User: The target is a ROK family protein from Pseudomonadota.

Target sequence: MARHLNSFIYLYIGTGLGAGIIMDGHVYSGHAHNAGEVGHVVVEPGGRECYCGNHGCLERYVSLQAAYEFCGLDPMSALPEDLLQVDPALFDRWIDTVLTPLRQGINMLECIFDAESVIIGGMMPAVLLDKIIQRLPPLYQSVRGRYLTGTRLKTGMTGSDTAALGAAALPIFDEFNPQFQVLMK

Starting binder: SDRTEALILVVELQQIAKGKRRPPQYRPLADKVDALVERVKDATLAEVQAGVAEFEAENGDAKSIMRRF

Co-folded model of the target and the binder:
Amino acid sequence: MARHLNSFIYLYIGTGLGAGIIMDGHVYSGHAHNAGEVGHVVVEPGGRECYCGNHGCLERYVSLQAAYEFCGLDPMSALPEDLLQVDPALFDRWIDTVLTPLRQGINMLECIFDAESVIIGGMMPAVLLDKIIQRLPPLYQSVRGRYLTGTRLKTGMTGSDTAALGAAALPIFDEFNPQFQVLMK
Amino acid sequence: SDRTEALILVVELQQIAKGKRRPPQYRPLADKVDALVERVKDATLAEVQAGVAEFEAENGDAKSIMRRF
Repeated sequence: MARHLNSFIYLYIGTGLGAGIIMDGHVYSGHAHNAGEVGHVVVEPGGRECYCGNHGCLERYVSLQAAYEFCGLDPMSALPEDLLQVDPALFDRWIDTVLTPLRQGINMLECIFDAESVIIGGMMPAVLLDKIIQRLPPLYQSVRGRYLTGTRLKTGMTGSDTAALGAAALPIFDEFNPQFQVLMK
Repeated sequence: SDRTEALILVVELQQIAKGKRRPPQYRPLADKVDALVERVKDATLAEVQAGVAEFEAENGDAKSIMRRF
């Protein structure tokens, strides 16, 4: 069960990468309903080509499509569950390419929005997302020393197959998670 | 809490509606998801869940399509 949060960022890993922004208990959509296009923030100048016209966009590293490409799956036909059949060592090598860009994205979101938590979810199978989250600390120091707070998302809260495709937020129910305490310094 | 869970569902729908590599033929579906988001963004958890269920019943292949986005 997610604790009560009024201001948080939901970082959604799907075929691309996006963020839902909640401020003071309300969804912030932006003027043109494009708030949270964090996937197009350039984290690697001169990096991988993105369909948006830029190079080095965050979603080119942190997305299901990036995972499919790295793991040799056909990005036009692959489904999130196909990643469960990939050689775990190969998937772990993909994670190696994810950690720095993802840390950069989280740092940016924390610095800009000053939210209570950043929750990571989306279409990635829960066991694979868990592998990423377990290796993600240490996060960059934020202005406020914020820590990543995650809860297992109850994608069953939708009561649908969309919920079955959703991810679990990784837990910080336990106040003794040492990785996040380091970030608070 | 139920309010936090409702907000999470709404932002998941919001991200689905944005569909970054969505082929143009699915834009009408994305517009419908946007309308659902606006209708339920301040609703209770039960109302959001009911709205999603109604949407899926009306748009029978929507789940399969959205898994590609």

Every structure and effect on binding here comes from computational prediction, not measurement. What do the binder swaps K18S and F69V do together?

Reply: This variant ranks lower than the start. Lys18, in the binder's first helix, hydrogen-bonds to the backbone of target Ala35, while the shorter serine finds no lasting partner. At the binder's tail, valine gives up Phe69's backbone hydrogen bonds to target Thr15. The binder also shifts, and either swap could be responsible.

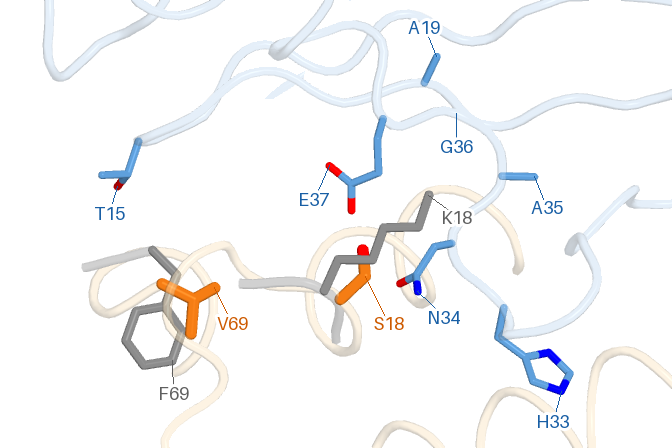
K18S and F69V near target Thr15, Ala35 and Glu37, with old side chains gray, new ones orange and target residues blue. The close-ups each come from a single predicted structure, whose polar contacts are dashed; the description keeps to bonds found in a majority of the models.

User: What about L7K?

Reply: It ranks about level with the start, which remains the running best. Lysine keeps Leu7's contacts with target Phe8 and Ile22, though not Gly25. Its long carbon stem probably stands in for leucine.

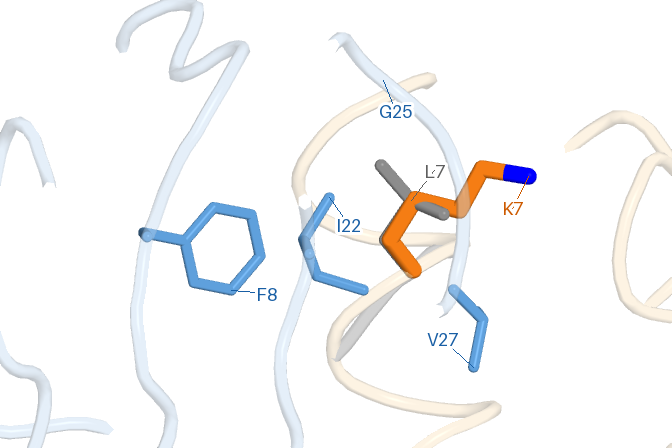
L7K beside target Phe8, Ile22, Gly25 and Val27.

User: How does R21V fare?

Reply: It is predicted to bind more weakly. Arg21, late in the first helix, rests against target Tyr51 and hydrogen-bonds to Gln65. Valine instead meets target Tyr12, Met123 and Thr15 as the binder moves, which apparently fails to replace arginine's long, polar reach.

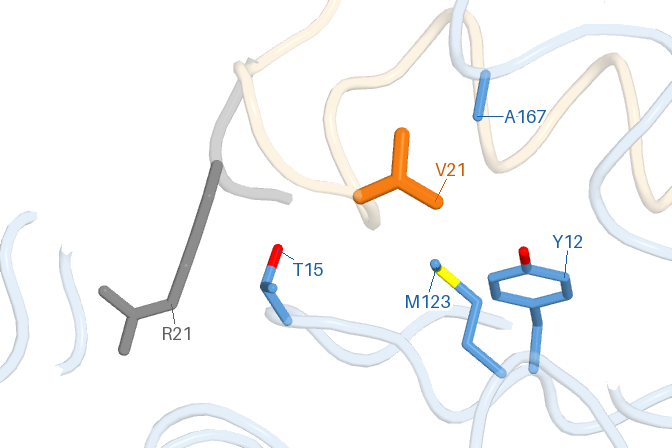
R21V near target Tyr12, Thr15 and Met123, with the old binder laid over the new pose.

User: And R21I?

Reply: This variant is expected to be a far weaker binder. Arginine's contacts disappear again, and isoleucine lies against target Tyr12 in a shifted pose. Neither branched hydrophobic residue seems to suit the position, though the contacts do not explain the larger drop.

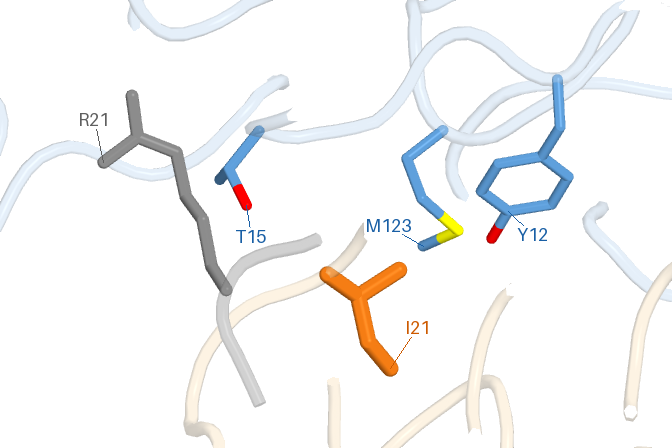
R21I near target Tyr12, Thr15 and Met123, with the old binder superimposed on the new pose.

User: What happens with E12D and E56Y?

Reply: The pair is predicted to bind more tightly and becomes the running best. Asp12 keeps glutamate's hydrogen bond to target Tyr10 and adds others to Thr162 and the backbone of Ala163 and Ala164. In the binder's third helix, Glu56 has no stable partner, whereas tyrosine bonds to the backbone of target Ala164.

The binder resettles, bringing its Leu13 against target Ala164 and its Ile16 against target Tyr12 and Leu165. The shorter acid may let the helix sit closer, but neither swap is tested alone.

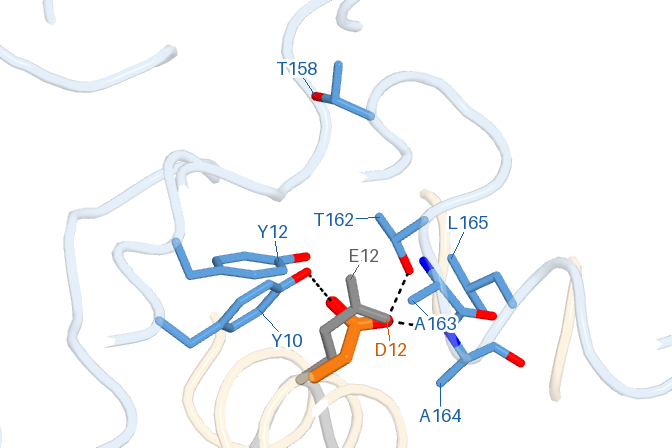
E12D among target Tyr10, Tyr12, Thr162, Ala163 and Ala164.

User: On that background, what do I8V and E38Y do?

Reply: The variant ranks far lower. Binder Ile8 nestles among target Phe8, Tyr10, Ile119 and Phe173, and the smaller valine reaches only Phe8 and Tyr10. In the second helix, Glu38 grazes target Ser29 and His33, while tyrosine makes no lasting contact. An underfilled hydrophobic patch is a plausible cause, although the second swap and a shifted pose may contribute.

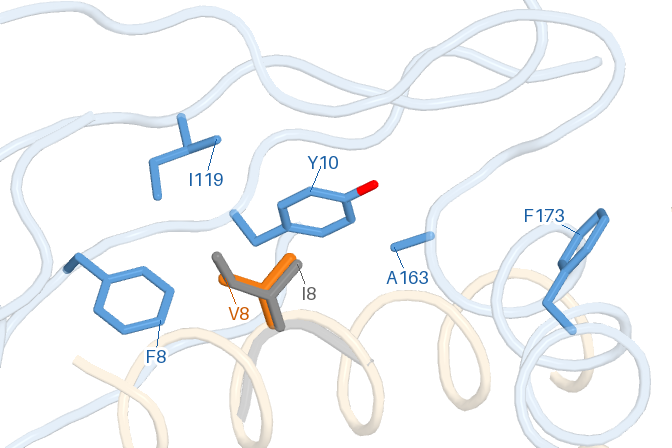
I8V with target Phe8, Tyr10, Ile119 and Phe173.

User: How about L9I with A43G?

Reply: Predicted binding is essentially unchanged, and neither swap is kept. Like Leu9, isoleucine lies against target Ala163, Ala164 and Ala167, so this surface seems to accept either shape. Binder position 43 is in a loop and has no steady partner before or after.

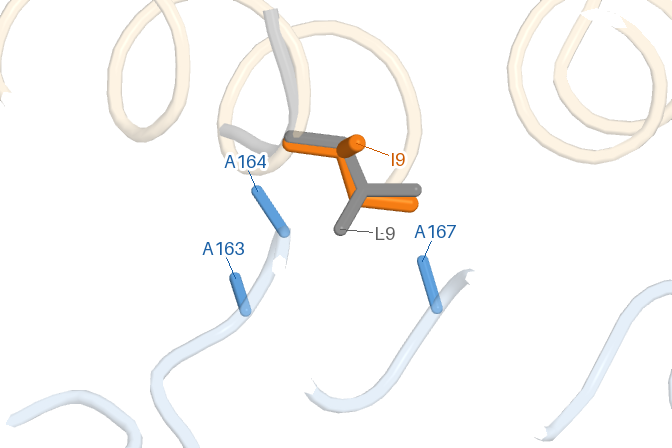
L9I against target Ala163, Ala164 and Ala167.

User: And A43G alone?

Reply: It also ranks about the same and is left behind. Neither alanine nor glycine engages the target, and binder Leu9 loses touch with target Ala167 at no evident cost.

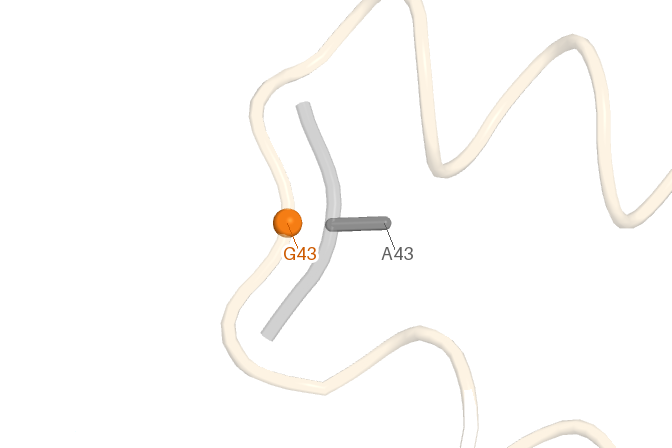
A43G, with no target residue near enough to draw.

User: What does Q15H do?

Reply: It is predicted to bind far more weakly. Binder Gln15 lies along target Tyr12, Gly18 and Ala19, hydrogen-bonding to the Ala19 backbone. Histidine touches target Tyr12 and Leu17 without that bond, and binder Asp12 loses its bond to target Tyr10. A rigid ring probably cannot reach the strand as glutamine's flexible amide does.

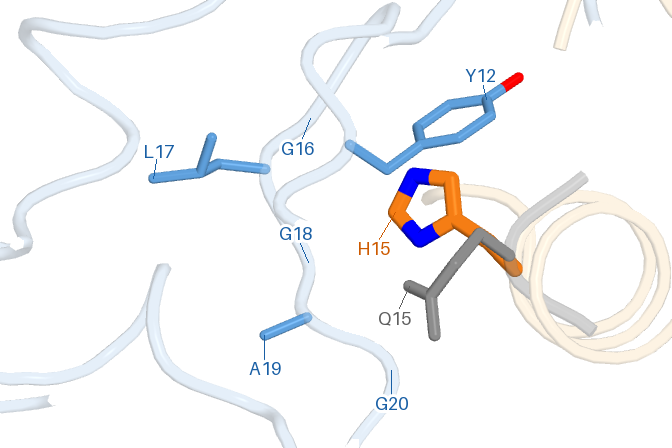
Q15H beside target Tyr12, Leu17, Gly18 and Ala19.

User: What about L13D?

Reply: It ranks far lower. Binder Leu13 sits against target Ala164, but with aspartate the binder cannot be placed reliably, so its new contacts are unknown. Putting a charge at a nonpolar contact may be the problem.

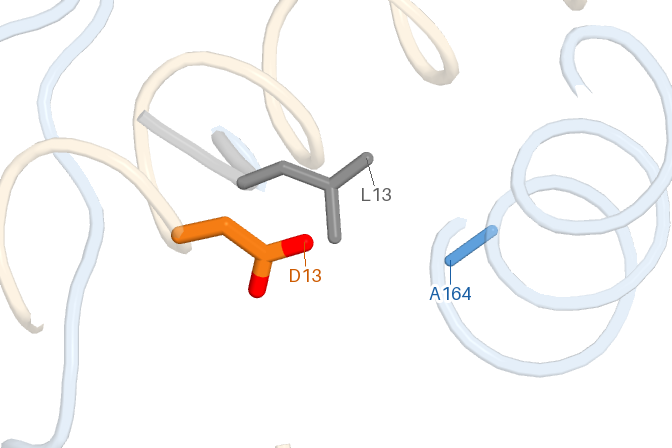
L13D with target Ala164.

User: How does Y56N compare?

Reply: It ranks roughly even with the running best, so Tyr56 stays. Tyrosine's hydrogen bond to the backbone of target Ala164 gives way to one from asparagine to the backbone of Leu165. The aromatic ring thus appears dispensable.

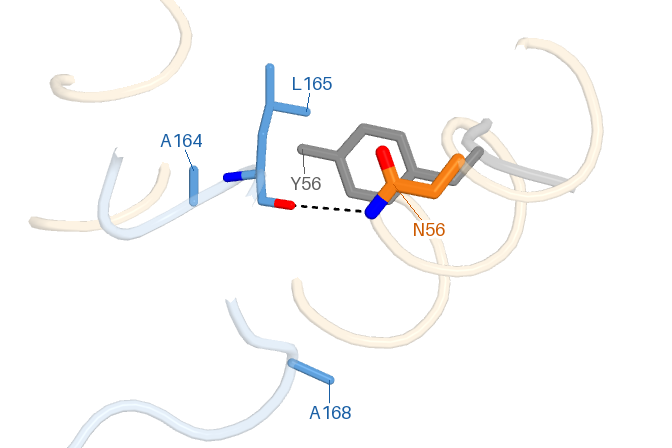
Y56N near target Ala164, Leu165 and Ala168.

User: And Q15M?

Reply: The variant is expected to be a weaker binder. Methionine keeps contact with target Tyr12 and Gly18, but the bond to the Ala19 backbone goes and the pose shifts. Together with the histidine result, this suggests that glutamine's amide offers something packing alone does not.

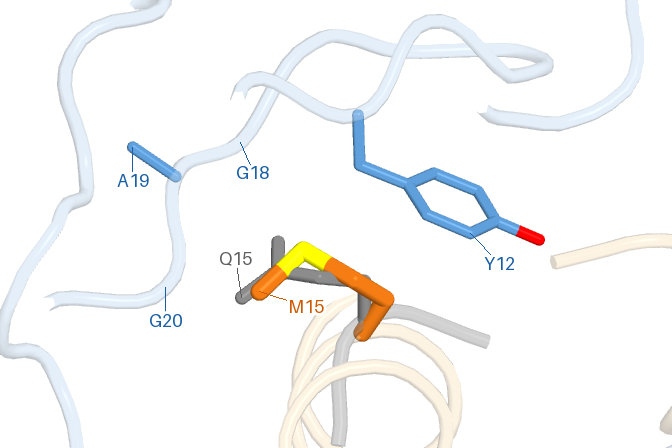
Q15M beside target Tyr12, Gly18, Ala19 and Gly20.

User: What comes of S1Y with R68F?

Reply: Together they rank far lower. Binder Ser1 hydrogen-bonds to target His4 and the Arg3 backbone, whereas tyrosine only brushes Leu170. In the fourth helix, Arg68 leans on target Leu79, while phenylalanine finds no stable partner. The binder moves, and its Asp12 loses bonds to target Thr162 and Ala163. Both ends lose contacts, so the cost cannot be assigned to one.

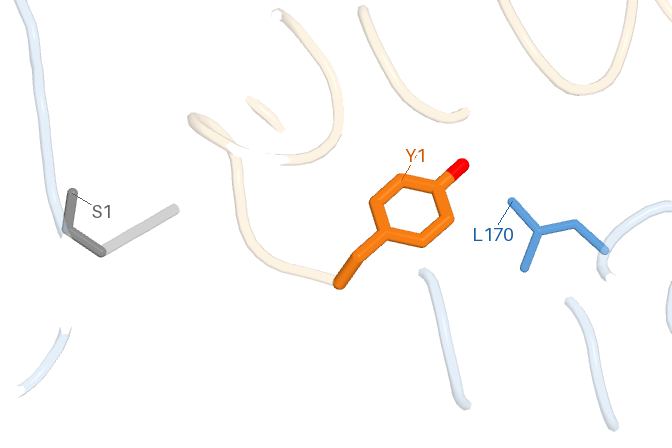
S1Y near target Leu170, with the old binder laid over the new pose.

User: What about I8L and K18L?

Reply: This variant is predicted to bind more weakly. Leu8, like valine earlier, keeps target Phe8 and Tyr10 but misses Ile119 and Phe173, hinting that isoleucine's shape matters as well as its size. Uncharged Leu18 loses lysine's salt bridge to target Glu37 and its bond to the His33 backbone. Either loss could explain the result.

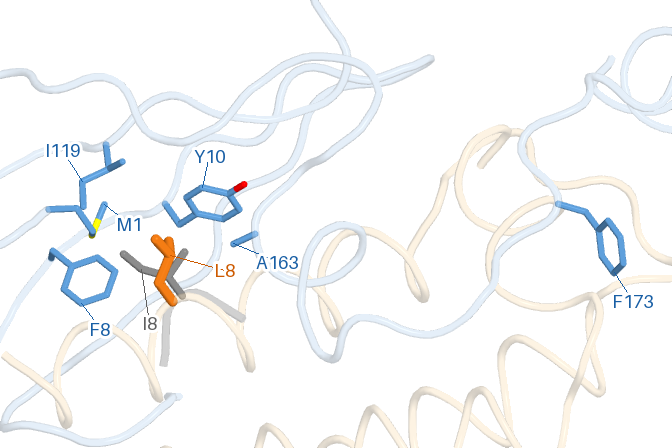
I8L among target Phe8, Tyr10, Ile119 and Phe173.

User: How do K20Y and F69L fare?

Reply: They rank lower. Binder Lys20 contacts target Thr15 and Tyr51 and pairs with Glu59, while tyrosine holds none of these. Leu69 keeps the tail's backbone bond to target Thr15, which needs no particular side chain. Elsewhere, binder Gln15 and Ile16 lose packing against target Ala19 and Tyr12, respectively. The swaps' effects cannot be separated.

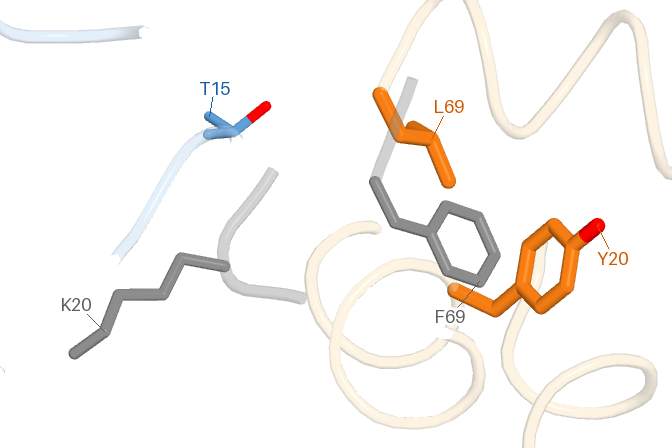
K20Y and F69L with target Thr15, the old binder overlaid on the new pose.

User: What do D12N and Q14R do?

Reply: A weaker binder is expected. Asn12 touches target Tyr10, Tyr12 and Met157 but lacks aspartate's hydrogen bonds to Tyr10 and the stretch from Thr162 to Ala164. Binder position 14 only skims the target around Ser29 with either residue. That points toward the lost carboxylate, without isolating it.

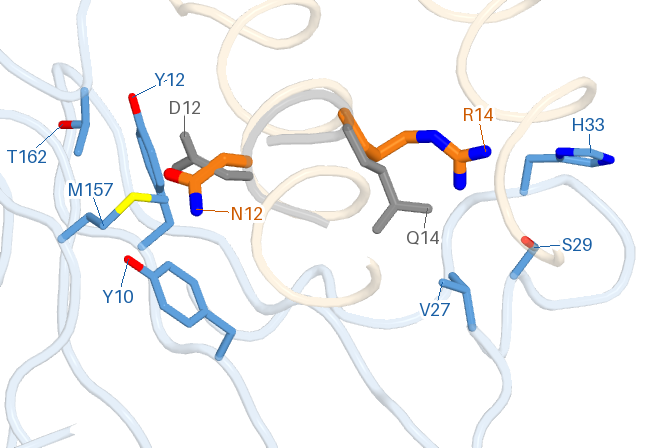
D12N and Q14R near target Tyr10, Tyr12, Ser29, His33 and Met157.

User: And K20M?

Reply: It is predicted to bind more tightly and becomes the running best. Methionine gives up lysine's contacts with target Thr15, Tyr51 and Glu59 and forms no steady ones itself. As the binder shifts, its Ile16 meets target Met123, and its Asp12 packs against target Tyr12 and Thr162 while losing the hydrogen bond to the latter. Repositioning may help, but the contacts do not clearly explain the gain. Tyrosine also drops lysine's contacts, in a variant that ranks lower.

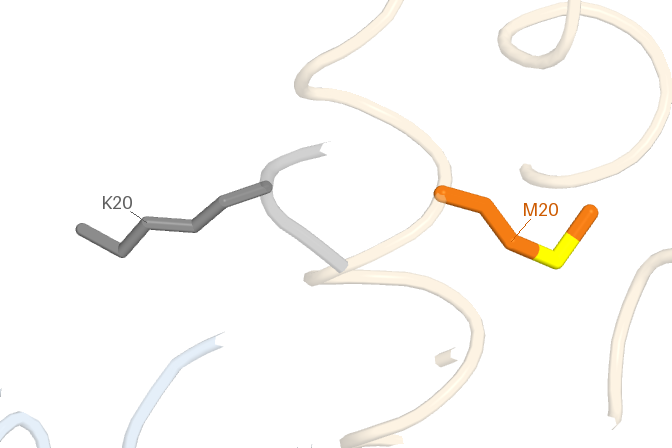
K20M, with the old binder laid over the new pose and no target residue near enough to draw.

User: Which design is best overall?

Reply: The one carrying E12D, K20M and E56Y. It ranks far higher than the start, with a confidently predicted interface.

Final binder: SDRTEALILVVDLQQIAKGMRRPPQYRPLADKVDALVERVKDATLAEVQAGVAEFYAENGDAKSIMRRF

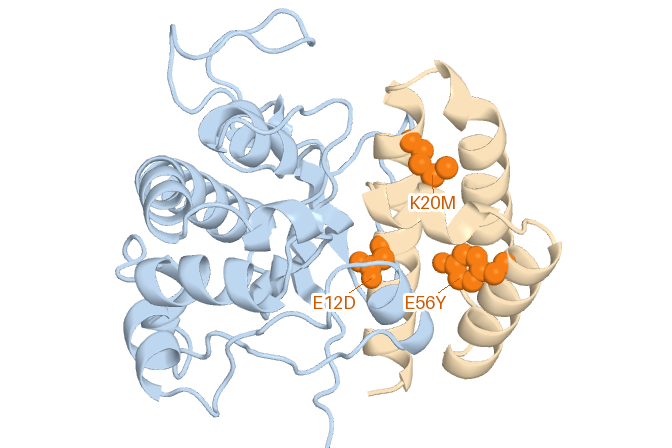
The final complex, with the target pale blue, the binder pale orange and side chains that differ from the start as orange spheres.

User: What does this target want from a binder?

Reply: The predictions favor a first helix that lays hydrophobic Leu7, Ile8 and Val11 across the target's strands around Phe8, Tyr10 and Ile22. Along that helix, they favor a short acid at position 12 bonding to target Tyr10, leucine at 13, and glutamine at 15 beside target Tyr12 and Gly18. Methionine is preferred to lysine at 20, for unclear reasons.

Around this core, the final model pairs binder Lys18, Arg22 and Arg67 with target Glu37, Glu59 and Glu81, respectively. The binder's Ser1 holds target Arg3 and His4, and its tail backbone holds target Thr15. Binder positions 7, 9, 43 and 56 tolerate the alternatives tried on their respective backgrounds.

The predictions argue against aspartate at 13, histidine or methionine at 15, and valine or isoleucine in place of Arg21. Less certainly, because the swaps come in pairs, they also disfavor reshaping Ile8, removing the charge at 12 or 18, and putting aromatic rings at 1 and 68.